# A nanobody interface with a bacterial OmpA-like domain-containing protein

The target was a bacterial OmpA-like domain-containing protein: MNEKETELLDTGKITVRDIKFETAKWNILPESYKVLDEVGTILIQWPELRVEIGGHADARGSDAYNHDLSHKRANSVLEYLTGKFPGISTSQYTAVGYGESQPVAPNTTVEGMAKNRRVEFKVLNTEVLKKEQERRRTLKKGE

The starting nanobody, numbered sequentially like the target, was: QVQLQESGGGLVQPGGSLRLSCAASGTTSFSFAAGWYRQAPGKERELVASILRNGRAFYAESVEGRFTISRDNVKNTLYLQMNSLKPEDTAMYYCRDQLTDSWGQGTQVTVSS

Folding the sequences together gives this model.
Amino acid sequence: MNEKETELLDTGKITVRDIKFETAKWNILPESYKVLDEVGTILIQWPELRVEIGGHADARGSDAYNHDLSHKRANSVLEYLTGKFPGISTSQYTAVGYGESQPVAPNTTVEGMAKNRRVEFKVLNTEVLKKEQERRRTLKKGE
Amino acid sequence: QVQLQESGGGLVQPGGSLRLSCAASGTTSFSFAAGWYRQAPGKERELVASILRNGRAFYAESVEGRFTISRDNVKNTLYLQMNSLKPEDTAMYYCRDQLTDSWGQGTQVTVSS
Repeated sequence: MNEKETELLDTGKITVRDIKFETAKWNILPESYKVLDEVGTILIQWPELRVEIGGHADARGSDAYNHDLSHKRANSVLEYLTGKFPGISTSQYTAVGYGESQPVAPNTTVEGMAKNRRVEFKVLNTEVLKKEQERRRTLKKGE
Repeated sequence: QVQLQESGGGLVQPGGSLRLSCAASGTTSFSFAAGWYRQAPGKERELVASILRNGRAFYAESVEGRFTISRDNVKNTLYLQMNSLKPEDTAMYYCRDQLTDSWGQGTQVTVSS
């Protein structure tokens, strides 16, 4: 099982830090297509999941600026995935910008800021995950 | 609500070309990814090509190199240029606005000798 698929099933989300955008913009840089394609390929295997694509920034800039930028970036990711993967639609996927409001590391270091600059693919309907986790546990026991 | 109108389908010989058009009307059409899909008799609807606002396009493997999707954001129109047509391209072709998940009524493409 792929590491990102394991992360999805175990934690209910996939965190990606190597989606790159043009500086101060929301166009996705071509080097990011590979990781987006990998995530999309995993997500279409789970067609019943409802997923939030969350954009996150470090603390440089104002709260309002970062909220707007992170939202536009999350929306660009959603556009890419809906464009490439017919199984991904806005009826089950949504884009949200969190700006700098949910840091996972200190914004006082270069390393911490880099960890905070991320896109999260978060499952909203976790009951579907719980059913699949139980199904897999049952199959392991029958081996 | 987006309304989508396809045109340009028809009967064509193998190796021929057609250009499909999809005109969109409403307040916010083609402001996101948009695409062409097709459905052959007895088959599921499948993606043919899609295009992002910035012009980046994606193609089904079966049509890559032969079909070209484009958009005119001023005219609010999506296009599909189909070259080197094959009998297996025969299908009803549908336009989709992927933001609103809206579909047109379709235009028939038939490739036969």

All structures and outcomes described here were computed, and none was verified by measurement.

## The CDR loops and the target's helical face

The first variant combined F58M in CDR2 with R96S in CDR3, and it ended up with far worse predicted binding than the starting design, which served as the initial reference. Binder F58 had rested against target Y80, G83 and K84, whereas R96 only grazed target P86 and S89. The variant could not be placed reliably on the target. Loss of the aromatic ring seemed the likelier cause, although the two substitutions were not separated.

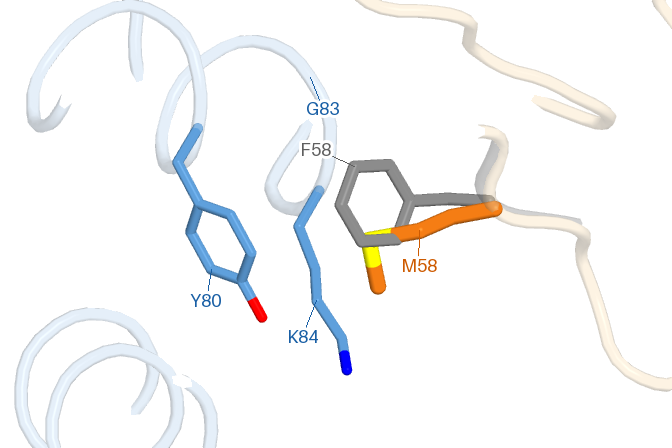
F58M laid onto the reference pose, with the old side chain in gray, the new one in orange and target Y80, G83 and K84 in blue. In every panel, a dashed line is a polar contact in that particular model; the text goes by what most predictions agree on, which may be fewer bonds.

Taken as a pair, A33R+R56Y appeared to disfavor modelled binding strongly. In the reference, the backbone of A33 in CDR1 was hydrogen-bonded to target E79, and R56 in CDR2 lay against target Y33. No dependable complex emerged for the variant. An arginine may have been too large for the alanine's place beside the helix, but the tyrosine could also have contributed.

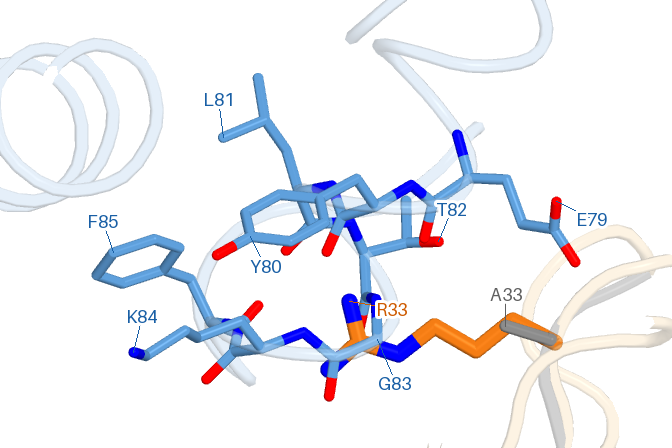
A33R laid onto the reference pose, beside target residues E79 to F85.

R56Q yielded a binder predicted to grip the target less firmly than the reference did. Where the arginine had packed against target Y33, the glutamine only brushed it. Arginine offers an aromatic ring a long aliphatic stem and a flat guanidinium group, which the shorter, polar glutamine probably could not match.

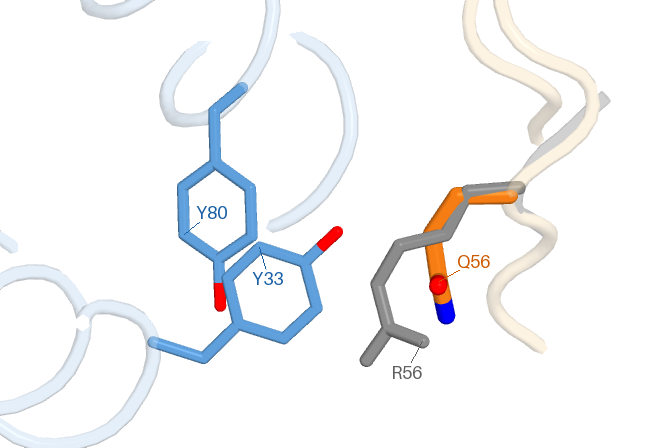
R56Q with target Y33 and Y80.

The F32P+L52I variant was expected to bind far more weakly than the reference. F32 in CDR1 had covered target L78, E79 and T82, and L52 in CDR2 had touched target E79 and Y80. The variant had no trustworthy binding pose. Proline removes the aromatic ring and constrains the backbone, while isoleucine branches closer to the main chain than leucine, so either might have spoiled the fit.

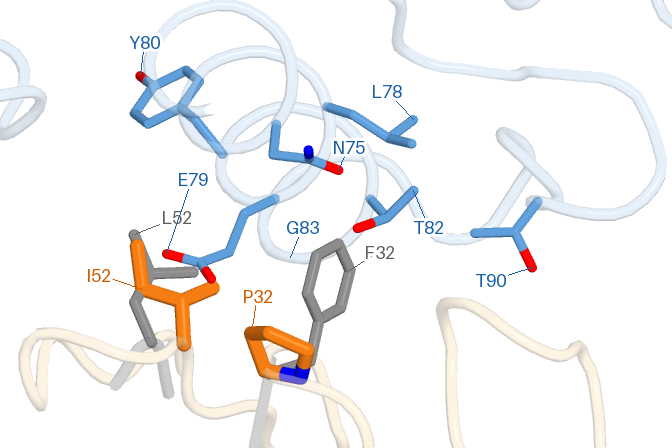
F32P+L52I with target residues including L78, E79, Y80 and T82.

The likely effect of R56S, as computed, was weaker binding. Serine kept no stable contact with the target, so the packing on target Y33 disappeared, and the rest of the interface shifted. Binder F32 left target T82, binder L47 left target P86, and binder A33 exchanged its hydrogen bond to target E79 for packing. Binder Y37 gained contact with target P86 and a hydrogen bond to the backbone of target G83, apparently without making up the loss. The starting design remained the reference.

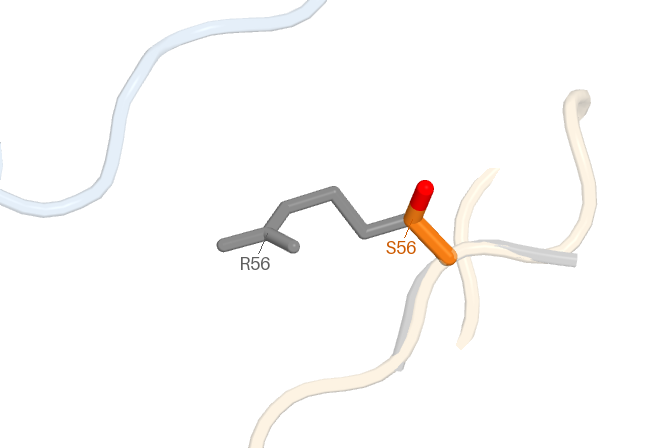
R56S, with the earlier binder laid onto the new pose and no target residue near enough to be drawn.

## CDR3 and the target loop

As for Q98F+D101E, both in CDR3, the binder ended up with better predicted binding. Q98 had formed a hydrogen bond to the backbone of target T82. The phenylalanine instead packed on target T82 and G83, while its own backbone bonded to target T90. D101 had made no lasting contact, but the glutamate lay against target S91 and formed hydrogen bonds to target S89 and S91 and to the backbone of T90 and S91. Elsewhere, binder F32 gained packing on target T90, as did binder A33 on target E79.

Glutamate's extra methylene plausibly brought its carboxylate within reach of the polar loop, while the new ring covered the end of the helix. Neither substitution was tried alone, so the gain belonged to the pair. Both were carried forward in the new reference.

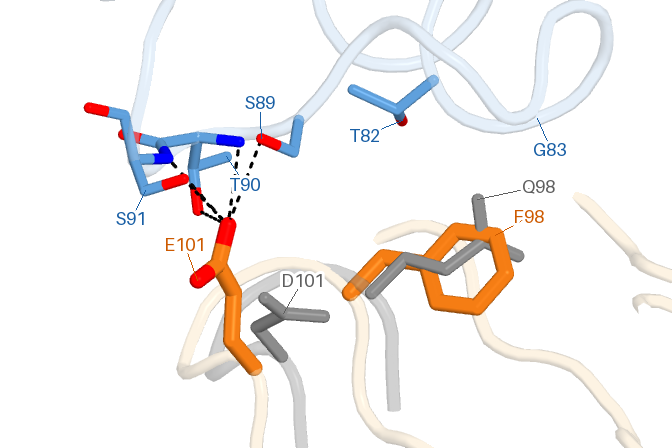
Q98F+D101E with target T82, G83, S89, T90 and S91.

## CDR1 and CDR2 along the target helix

Taken on its own, F58L appeared to disfavor predicted binding heavily. The binder's phenylalanine had spanned target Y80, G83 and K84, and with leucine no convincing complex was found. Because glycine has no side chain, target G83 probably offered a shallow patch that suited a flat ring. This reading also fitted the earlier variant containing F58M.

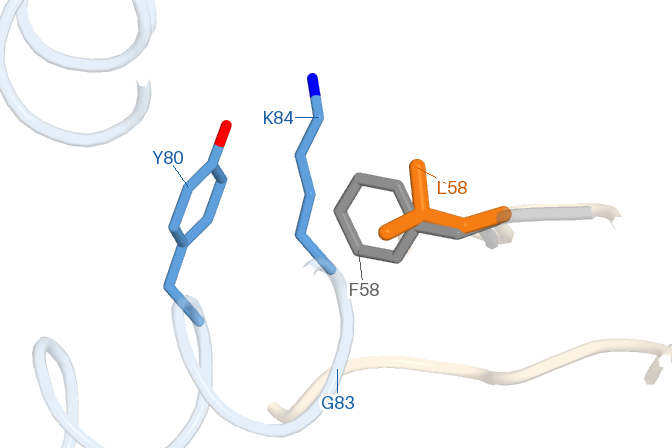
F58L laid onto the reference pose, with target Y80, G83 and K84.

F32Y produced a binder whose modelled grip was less firm than that of the reference. By this stage F32 touched target N75, L78, E79, T82 and T90. Tyrosine added a hydrogen bond to the backbone of target E79 but packed only on E79 and T90. Accommodating the hydroxyl may have displaced the ring, at a greater cost than the new bond repaid.

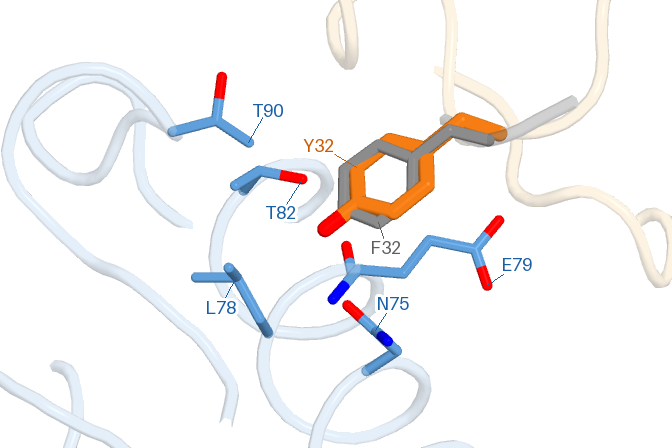
F32Y with target N75, L78, E79, T82 and T90.

The L52Y variant was expected to bind much more weakly than the reference. The binder's leucine had sat against target E79 and Y80, and no reliable arrangement was obtained with tyrosine. The space against the helix was perhaps too tight for a large, rigid ring.

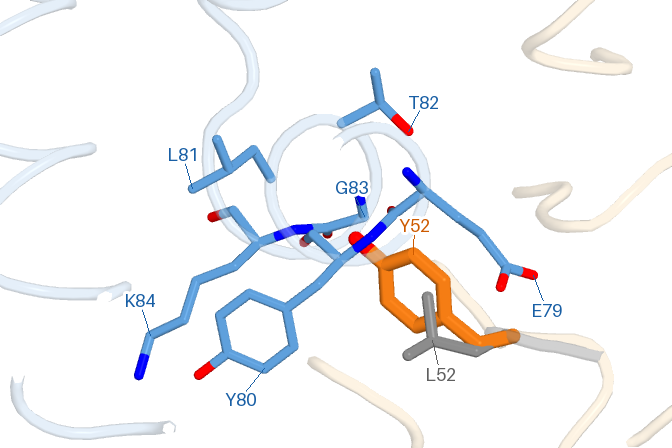
L52Y laid onto the reference pose, beside target residues E79 to K84.

The predicted effect of S50P, also in CDR2, was that binding became far weaker. The serine had nestled against target G83 and formed a hydrogen bond to its backbone, whereas the variant's position on the target was uncertain. Proline cannot donate a hydrogen bond, and it may also have distorted the strand leading to binder L52.

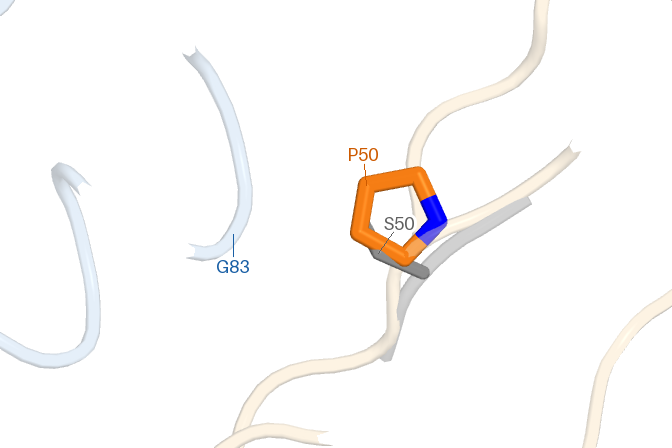
S50P laid onto the reference pose, with target G83.

## Around target Y33, E79 and Y80

With R56L, the binder ended up binding better in the prediction. Arginine had packed only on target Y33, while leucine engaged both Y33 and Y80. A branched, nonpolar side chain seemed well matched to these two tyrosines, which would also explain the poorer results with polar glutamine and serine. The positive charge was apparently dispensable. R56L joined Q98F+D101E in the reference.

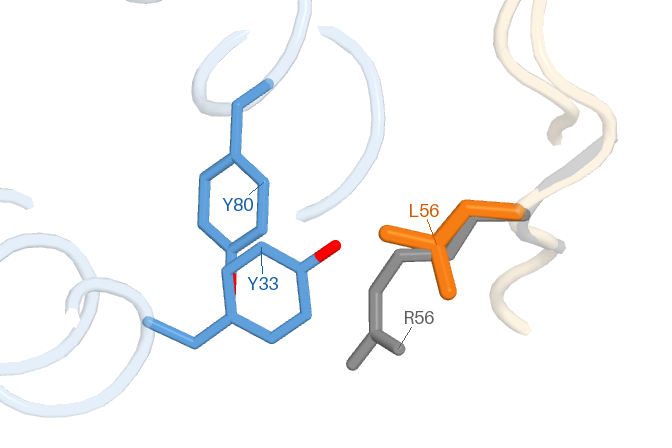
R56L with target Y33 and Y80.

By itself, L52R appeared to disfavor computed binding severely. The leucine's packing on target E79 and Y80 gave way to a complex with no well-defined pose, even though arginine might in principle have paired with that glutamate. Together with L52Y, this suggested that the site needed a compact, nonpolar side chain.

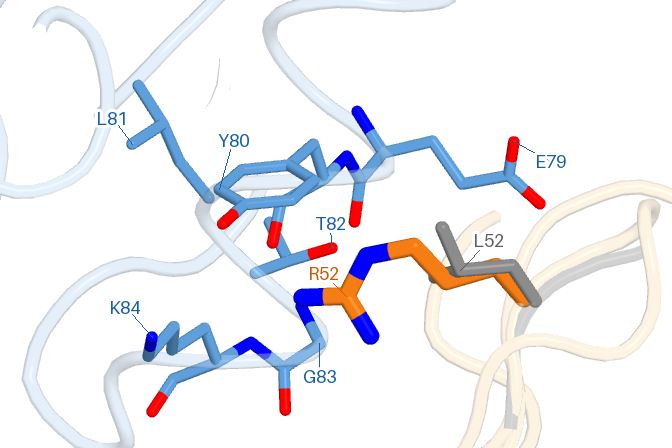
L52R laid onto the reference pose, beside target residues E79 to K84.

F58L, now made in the reference containing L56, yielded a binder predicted to hold the target far less firmly. Removing the ring from target Y80, G83 and K84 again left no credible pose. The added contact between binder L56 and target Y80 evidently could not compensate.

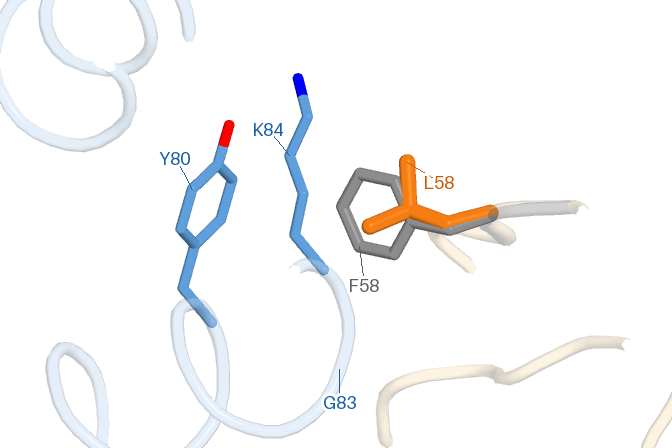
F58L laid onto the pose of the updated reference, with target Y80, G83 and K84.

The F32I+F58L variant was expected to bind far more weakly than the reference. It removed the binder ring spanning target N75, L78, E79, T82 and T90 along with the one on target Y80, G83 and K84, and it could not be positioned with confidence. Since F58L alone had already caused a large predicted loss, the effect of F32I remained unknown.

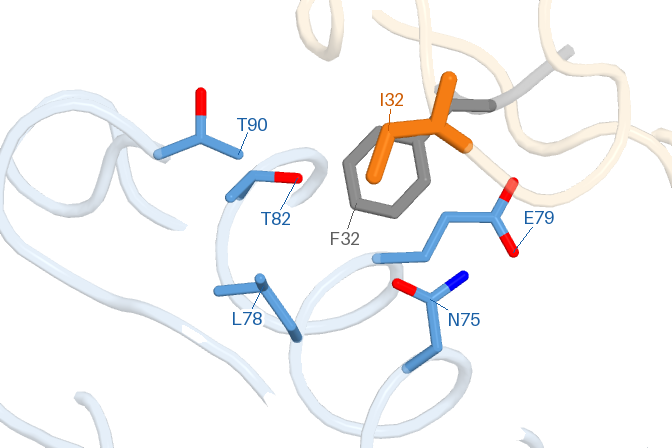
F32I laid onto the reference pose, with target N75, L78, E79, T82 and T90.

The likely effect of F32P+L56P, as modelled, was much weaker binding. The prolines replaced the CDR1 ring that bridged the target's helix and loop and the CDR2 leucine that lay on target Y33 and Y80. No settled complex resulted. Lost packing and altered loop geometry were both plausible causes, and neither substitution could be singled out.

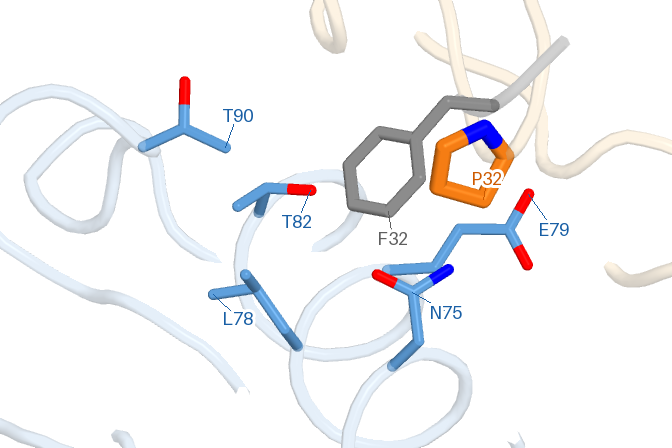
F32P laid onto the reference pose, with target N75, L78, E79, T82 and T90.

## The interface as a whole

The best design carried R56L+Q98F+D101E. Its interface was modelled with confidence, and its predicted binding was far better than that of the starting nanobody.

Its sequence was: QVQLQESGGGLVQPGGSLRLSCAASGTTSFSFAAGWYRQAPGKERELVASILRNGLAFYAESVEGRFTISRDNVKNTLYLQMNSLKPEDTAMYYCRDFLTESWGQGTQVTVSS

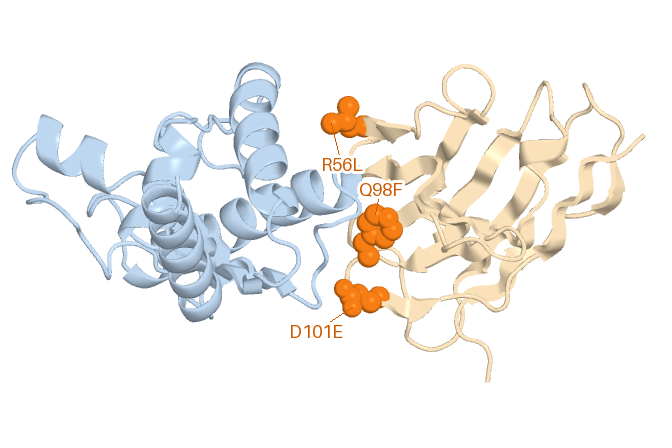
The final complex, with the target in pale blue, the binder in pale orange and the side chains of R56L+Q98F+D101E as orange spheres.

The predictions favored a binder that covered the target's helical face with closely fitting nonpolar side chains. These were phenylalanine at binder positions 32 and 58, leucine at 52 against target E79 and Y80, and leucine at 56 against target Y33 and Y80. Around them, the small binder S50 bonded to the backbone of target G83, the backbones of binder A33 and R53 bonded to target E79, and framework L47 rested on target P86. In CDR3, the favored combination was an aromatic ring at 98, over target T82 and G83, with a glutamate at 101 reaching the target loop from S89 to S91, where the backbone of binder L99 also bonded.

The predictions disfavored leucine at binder position 58, a hydroxyl on the ring at 32, bulky or charged side chains at 52, and shorter polar ones at 56. Every variant that put proline into CDR1 or CDR2 also had much poorer predicted binding, although only at position 50 was proline tried alone.